# Side-chain swaps in a minibinder designed against Virgibacillus UreE

The target was the urease accessory protein UreE from Virgibacillus, and the sequence used may represent a single domain of it. UreE proteins help deliver nickel to urease.

Target sequence: MIIEKIVTNVKELEPSELEKRHKEKVYLESAHLMKRIQRVETDHGRELGIRLNEHRDLEAGDVLFMDDETMIIIDVLSDDLIIISPRSMHEMGTIAHQLGNRHLPAQFEADDMLVQYDYLVEELLQEIGIPFKRENRKVRQAFRHIGHSHD

Starting minibinder, 92 residues: SSKKAKKLLLKVIEELKKFVEEAEKNGKEPTVEEVAKKLEYLKDKVKDEVASFSDEDKKVFDEILDVLDEELNLGDYLELFDEVIDFIEFEN

Structure prediction before any mutation:
């Protein structure tokens, strides 16, 4: 089975549509969400080919296949993250500028900045005194590296 | 036929893989720009043969190489090439 297009995302479905169907999962590392061409295996041992005909990343909850009885859904493995919780706009600006200058990809949730664990980032945060924690967390989207050639 | 398009696609990717392997053997990993240039050279080298393919085969050929080019900056070149080769062999 070759998947050329994403059917929908679970966030767009009514709870009843989710509950009535058997869920078959494709577990991906977050970095693999950026791969438009890949061979994957479901948690039931079914092999699939993904070849997206759209310029987009995969996301957690993307539905690769859906019929009346079954759906195949992307689930993302947890990342080892640093959750940075700056206490002011000045602190957020300071750390975002320094990590951006190092070309480190980041995501933002409310007042928090999320980056993948790096001991040099941990040391930097300890040195400047910005609050943070280390946590395993599932992200919805890949961490894309800034400054690469893309449209 | 789509078997000819698949063989040509594999040939292009294997030549690209050889280019990277030779550079690494000499102790110098090529830049993304250098690999992208080699890919464009290989695409140009086979453009007349690709022009003889069906519209569907042409589309798949172009899509796979466009994705490969876009993904050059995501990690190790040889892993990317092997993953795309594995997909092509899986697709039939």

The site lay across several strands of the target and their adjoining loops. Target residues I2, M34, I37 and G49 offered nonpolar surface, accompanied by the basic side chains of K35, R36, R39 and R51. The starting binder met this site mainly through helix 3 (V60, E63, I64, V67, E70 and E71) and helix 4 (E83, D86, F87, F90 and E91), with L74 contributing from the loop between them.

All structures and binding outcomes described here were computed rather than measured. Each mutant was made from the best design so far and compared with it.

Mutant 1. G75I was expected to weaken binding. Binder G75, in the loop between helices 3 and 4, had no steady contact with the target, and the isoleucine only grazed target K35. The contacts therefore did not explain the loss. Glycine can adopt backbone angles that are difficult for a β-branched residue, so the swap may have strained the loop. G75 was retained.

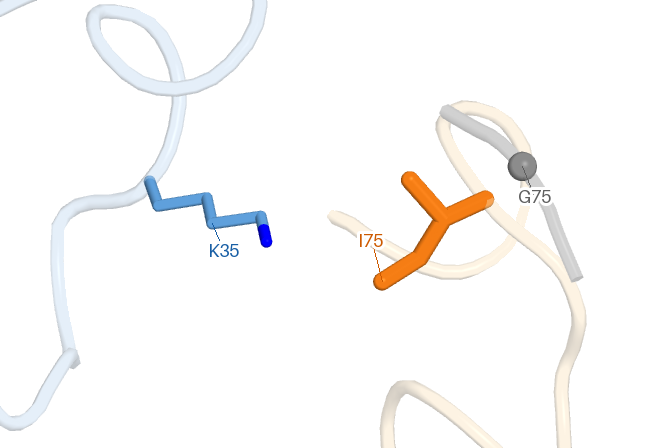
The G75I swap near target K35, with the old side chain in gray, the new one in orange and the target in blue. Throughout, dashed lines are the polar contacts of just the one model drawn; a bond that most other predictions lack is treated as absent in the text.

Mutant 2. E70R gave weaker predicted binding than the best design so far. Binder E70, on helix 3, formed a salt bridge with target R36 and a hydrogen bond to target H55. The arginine still bonded to H55, packed against it and paired with target D151, while binder D86 gained packing against target R39. However, it also put a positive charge beside target R36. Turning that attraction into repulsion probably outweighed the gains, and the swap was dropped.

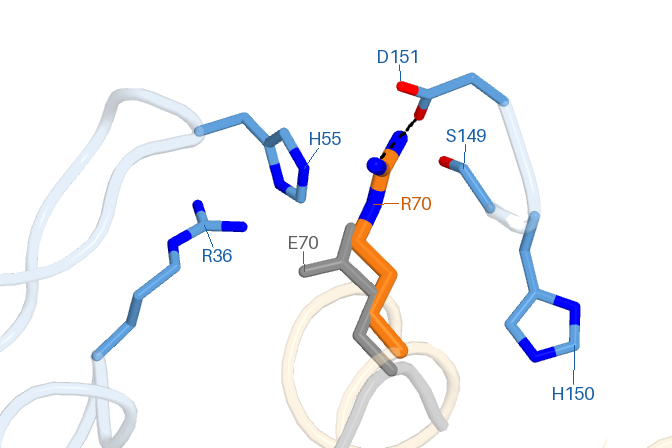
The E70R swap with target R36, H55, S149, H150 and D151.

Mutant 3. When V67I was put into the binder, predicted affinity for the target rose. At this helix 3 position, valine and isoleucine both rested against target R36 and I37, so no new partner accounted for the gain. The extra carbon of isoleucine plausibly filled the space against I37 and the aliphatic stem of R36 more completely. V67I was carried forward.

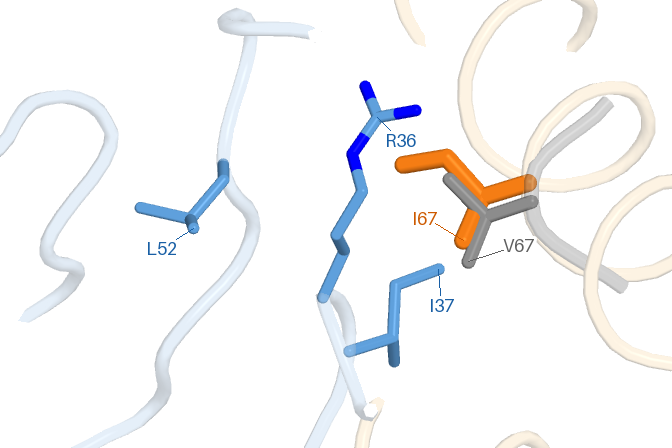
The V67I swap with target R36, I37 and L52.

Mutant 4. V60I combined with I67D was predicted to be highly unfavorable for binding. On helix 3, binder V60 had packed against target R51, whereas I60 hardly reached it. Binder D67 stayed against target I37 and formed a salt bridge with target R36, and binder V32 picked up a contact with target H150. The cost of stripping water from a carboxylate beside I37 may have exceeded the value of the salt bridge, although the effects of the two swaps could not be separated. Neither was kept.

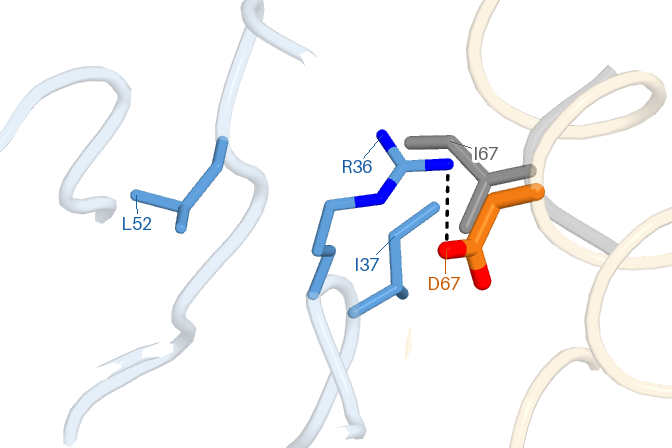
The I67D swap with target R36, I37 and L52.

Mutant 5. Checked in silico, E71V looked like neither a gain nor a loss. Binder E71, on helix 3, hydrogen-bonded to the backbone of target R36, which the valine merely brushed. Elsewhere, binder I64 lost its contact with target I37, and binder E63 came close to the like-charged target E4. The even outcome suggested that the glutamate's hydrogen bond was worth little on balance, perhaps because it required partly burying a charge. The best design so far was unchanged.

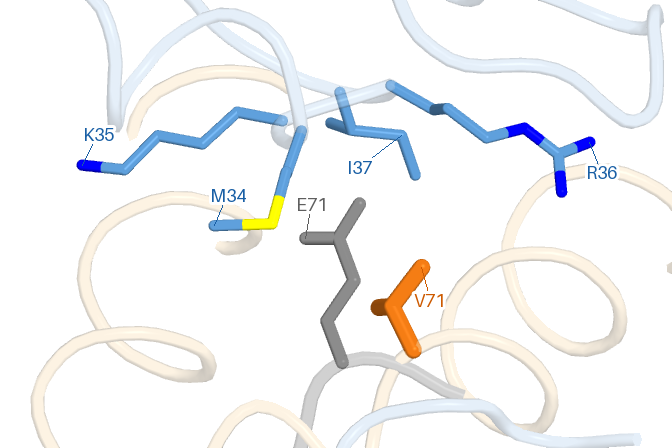
The E71V swap with target M34, K35, R36 and I37.

Mutant 6. D86Y was expected to weaken binding greatly. Binder D86, on helix 4, had formed a salt bridge with target R39. The mutant could not be placed on the target with confidence, so the contacts of the tyrosine were unknown. Loss of the charge pair, difficulty in fitting a large ring, or both could have been responsible. D86 was retained.

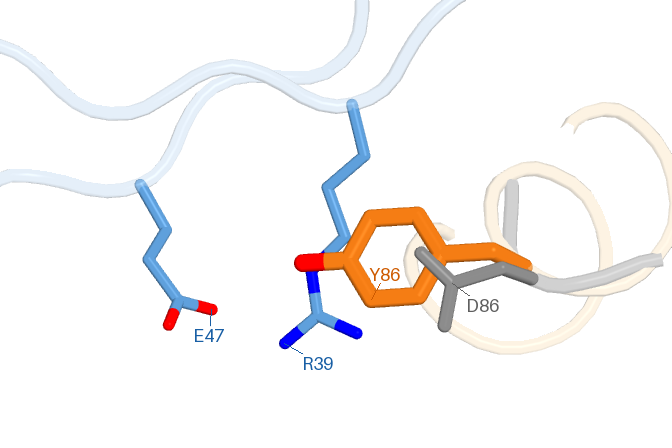
The D86Y mutant laid onto the earlier design's pose, with target R39 and E47.

Mutant 7. Against the best design so far, F90H was weaker in modelled binding. Binder F90, on helix 4, lay across target I2, R39, E47, L48 and G49, but histidine touched only R39. The salt bridge from binder D86 to target R39 also disappeared, while binder F87 gained contact with target Q38 and R39, and binder E63 approached target E4. The smaller, more polar ring appeared to cover this patch poorly, and the swap was not kept.

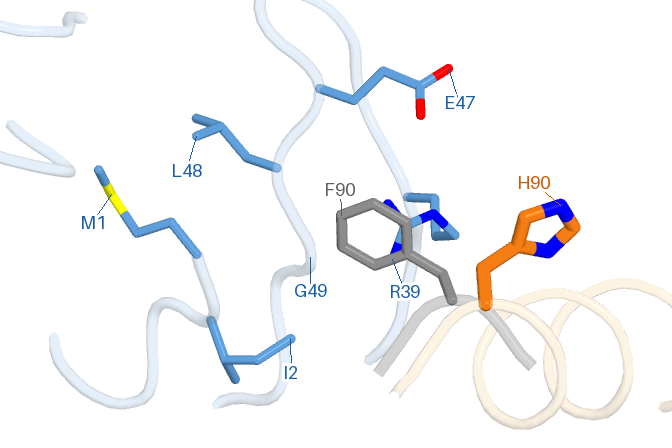
The F90H swap with target M1, I2, R39, E47, L48 and G49.

Mutant 8. With E79A in the binder, predicted affinity held roughly steady. Neither glutamate nor alanine at this helix 4 position made a lasting contact with the target. Alanine is well suited to helices, so the swap probably left both the fold and the interface largely undisturbed. It offered no clear advantage, and E79 stayed.

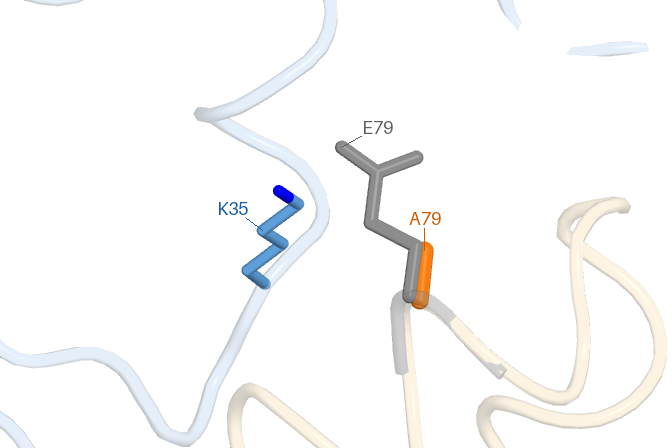
The E79A swap with target K35.

Mutant 9. I67K was computed to be highly unfavorable for binding. Binder I67 had packed against target R36 and I37, and no reliable arrangement of the complex emerged with lysine in its place. In the earlier geometry, lysine would have brought a positive charge next to that arginine and onto nonpolar surface, which was a likely cause of the loss. This single swap supported a preference for a hydrophobic side chain at position 67, and isoleucine was retained.

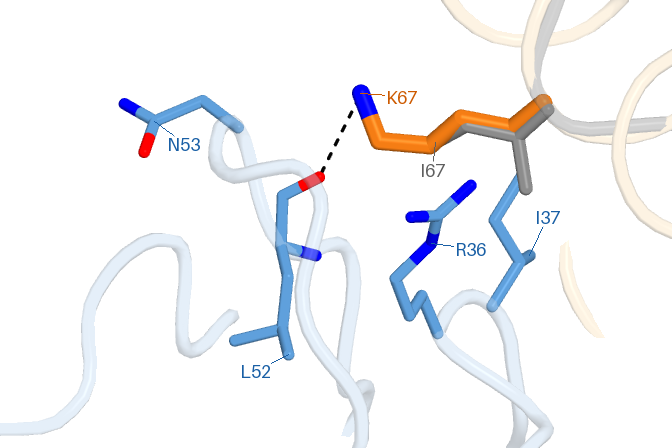
The I67K swap with target R36, I37, L52 and N53.

Mutant 10. Checked in silico, I67Q together with F87Y looked like a large downgrade. Binder Q67 still lay against target R36 and I37, and added hydrogen bonds to R36 and the backbone of target M34. On helix 4, binder F87 had covered target I2, I37, G49, I50 and R51. Tyrosine gave up I2 and I50, reached target Q38 and R39, and hydrogen-bonded to R51. Binder E71 traded its bond to the target R36 backbone for a salt bridge with target K35, and binder I64 and E83 lost packing against target R51 and K35, respectively. The new polar contacts apparently did not make up for the rearrangement, but neither swap could be blamed alone. The pair was discarded.

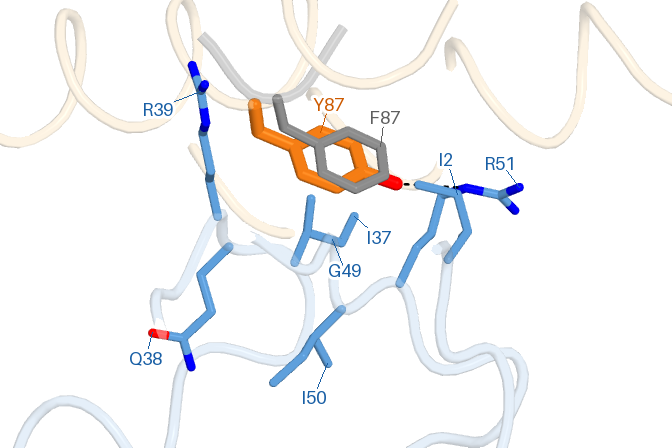
The F87Y swap with target I2, I37, Q38, R39, G49, I50 and R51.

Mutant 11. F90M was expected to weaken binding. Methionine preserved the contacts of binder F90 with target R39, E47, L48 and G49 but no longer reached target I2, and binder E63 again drew near target E4. Histidine had also lost I2, which suggested that this position benefited from a broad nonpolar ring able to span the whole patch. F90 was retained.

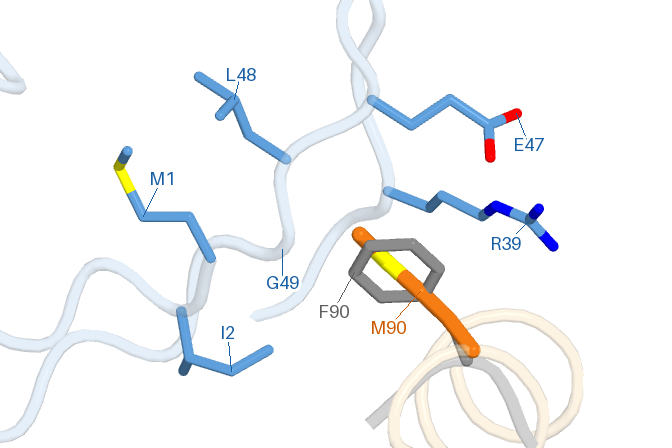
The F90M swap with target M1, I2, R39, E47, L48 and G49.

Mutant 12. Compared with the best design so far, E71Q gave stronger predicted binding. Where binder E71 had bonded to the backbone of target R36, glutamine bonded to the backbones of both target M34 and R36 and also packed against R36. Binder E79 gained a salt bridge with target K35. An amide can donate hydrogen bonds as well as accept them, which a carboxylate cannot. Because valine had removed the charge without benefit, the gain seemed to come from a better match to the backbone of the target loop. E71Q was carried forward alongside V67I.

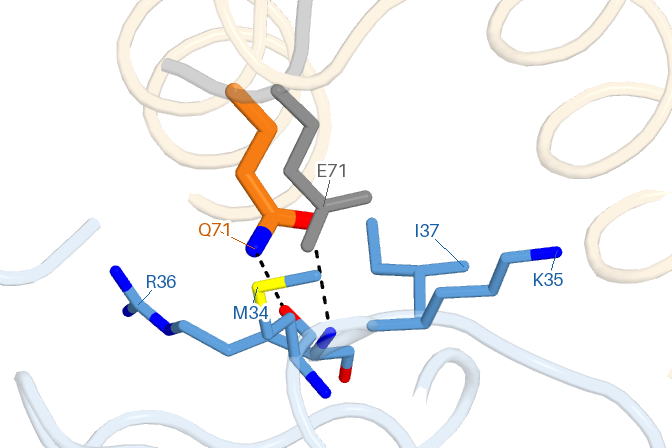
The E71Q swap with target M34, K35, R36 and I37.

Mutant 13. When E63D and F87W were put into the binder, predicted affinity fell sharply. On helix 3, the shorter D63 kept the salt bridge with target R51 and was no longer close to target E4, but lost contact with target N53. Binder W87 kept every partner of the phenylalanine, added target Q38 and hydrogen-bonded to the backbone of target I50. Meanwhile, binder V60 lost contact with target R51, and binder Q71 lost its bond to target M34 and its packing against target R36. The bulky indole or the shorter acid may have shifted helix 3, though their contributions were not isolated. Both swaps were dropped.

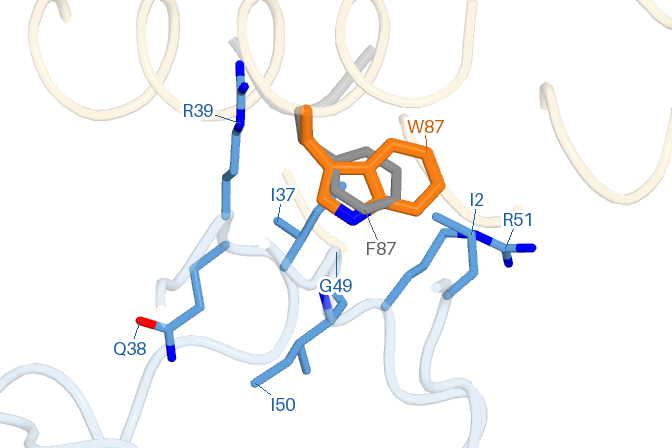
The F87W swap with target I2, I37, Q38, R39, G49, I50 and R51.

Mutant 14. E83F combined with F87G was predicted to be highly unfavorable for binding. On helix 4, binder E83 had packed against target K35 and formed a salt bridge with it, while binder F87 had covered the strand surface around target I37 and G49. The placement of the mutant was too uncertain for contacts to be assigned. Glycine removed the ring and tends to destabilize helices, and phenylalanine at position 83 removed a charge pair, so either swap could have contributed. Neither was kept.

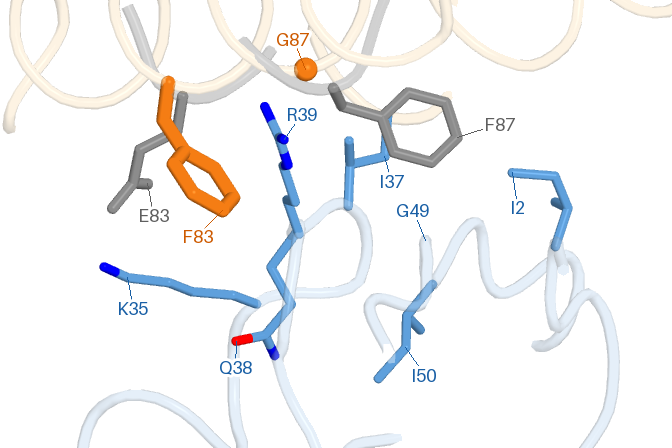
The E83F, F87G mutant laid onto the earlier design's pose, with target I2, K35, I37, Q38, R39, G49 and I50.

Mutant 15. Checked in silico, E83S together with F87Y looked like an upgrade. Binder S83 remained against target K35, with a hydrogen bond replacing the salt bridge. Binder Y87 kept the phenylalanine's contacts with target I2, I37, G49, I50 and R51, added target Q38 and hydrogen-bonded to R51. Binder D86 gained packing against target R39, and binder E63 lost its contact with target N53. In contrast to mutant 10, the tyrosine made its hydrogen bond without leaving target I2 and I50, suggesting that its fit depended on the surrounding binder residues. Neither swap was tested alone, so the credit belonged to the pair, and both were kept.

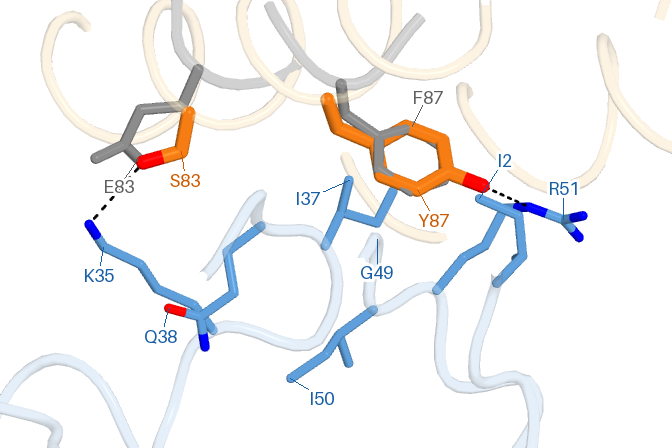
The F87Y and E83S swaps with target I2, K35, I37, Q38, G49, I50 and R51.

The best design overall was mutant 15, which carried V67I, E71Q, E83S and F87Y. Its predicted binding was far better than that of the starting design, and its interface was modelled with confidence.

Final sequence: SSKKAKKLLLKVIEELKKFVEEAEKNGKEPTVEEVAKKLEYLKDKVKDEVASFSDEDKKVFDEILDILDEQLNLGDYLELFDSVIDYIEFEN

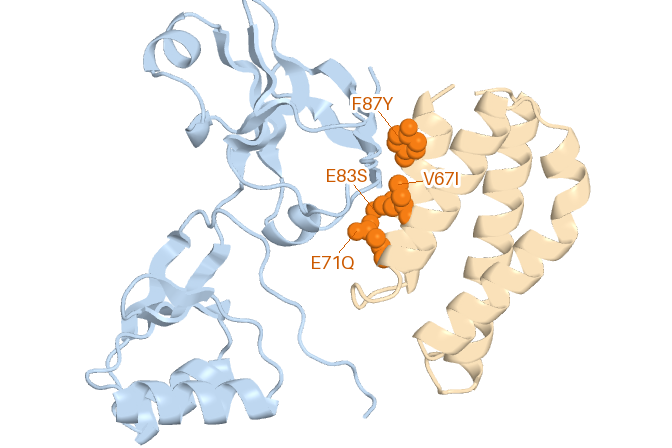
The whole final complex, with the target in pale blue, the binder in pale orange and the side chains that differ from the start as orange spheres.

Taken together, the predictions favored close nonpolar packing at binder positions 67, 87 and 90. Isoleucine was preferred at 67, against target R36 and I37, with binder I64 and V84 also resting on I37. Position 87 was best served by a six-membered aromatic ring over target I2, I37 and G49 to R51, with tyrosine favored in the company of S83. Phenylalanine was preferred at 90, where it spanned target I2, R39 and E47 to G49.

Around this core, the predictions favored glutamine at binder position 71 to bond with the target's loop backbone, and acids at 70 and 86 to face target R36 and R39. Binder E63 and E91 paired with target R51, and binder E79 and S83 engaged target K35, although the separate value of these contacts was not established. The predictions argued against a charge at 67, a positive residue at 70, isoleucine in place of the loop glycine at 75, a bulky neutral ring at 86, and histidine or methionine at 90. Glutamine at 67 and glycine or tryptophan at 87 were also suspect, but were seen only in double mutants. New hydrogen bonds and salt bridges tended to accompany better predicted binding only when the core packing was preserved and nonpolar.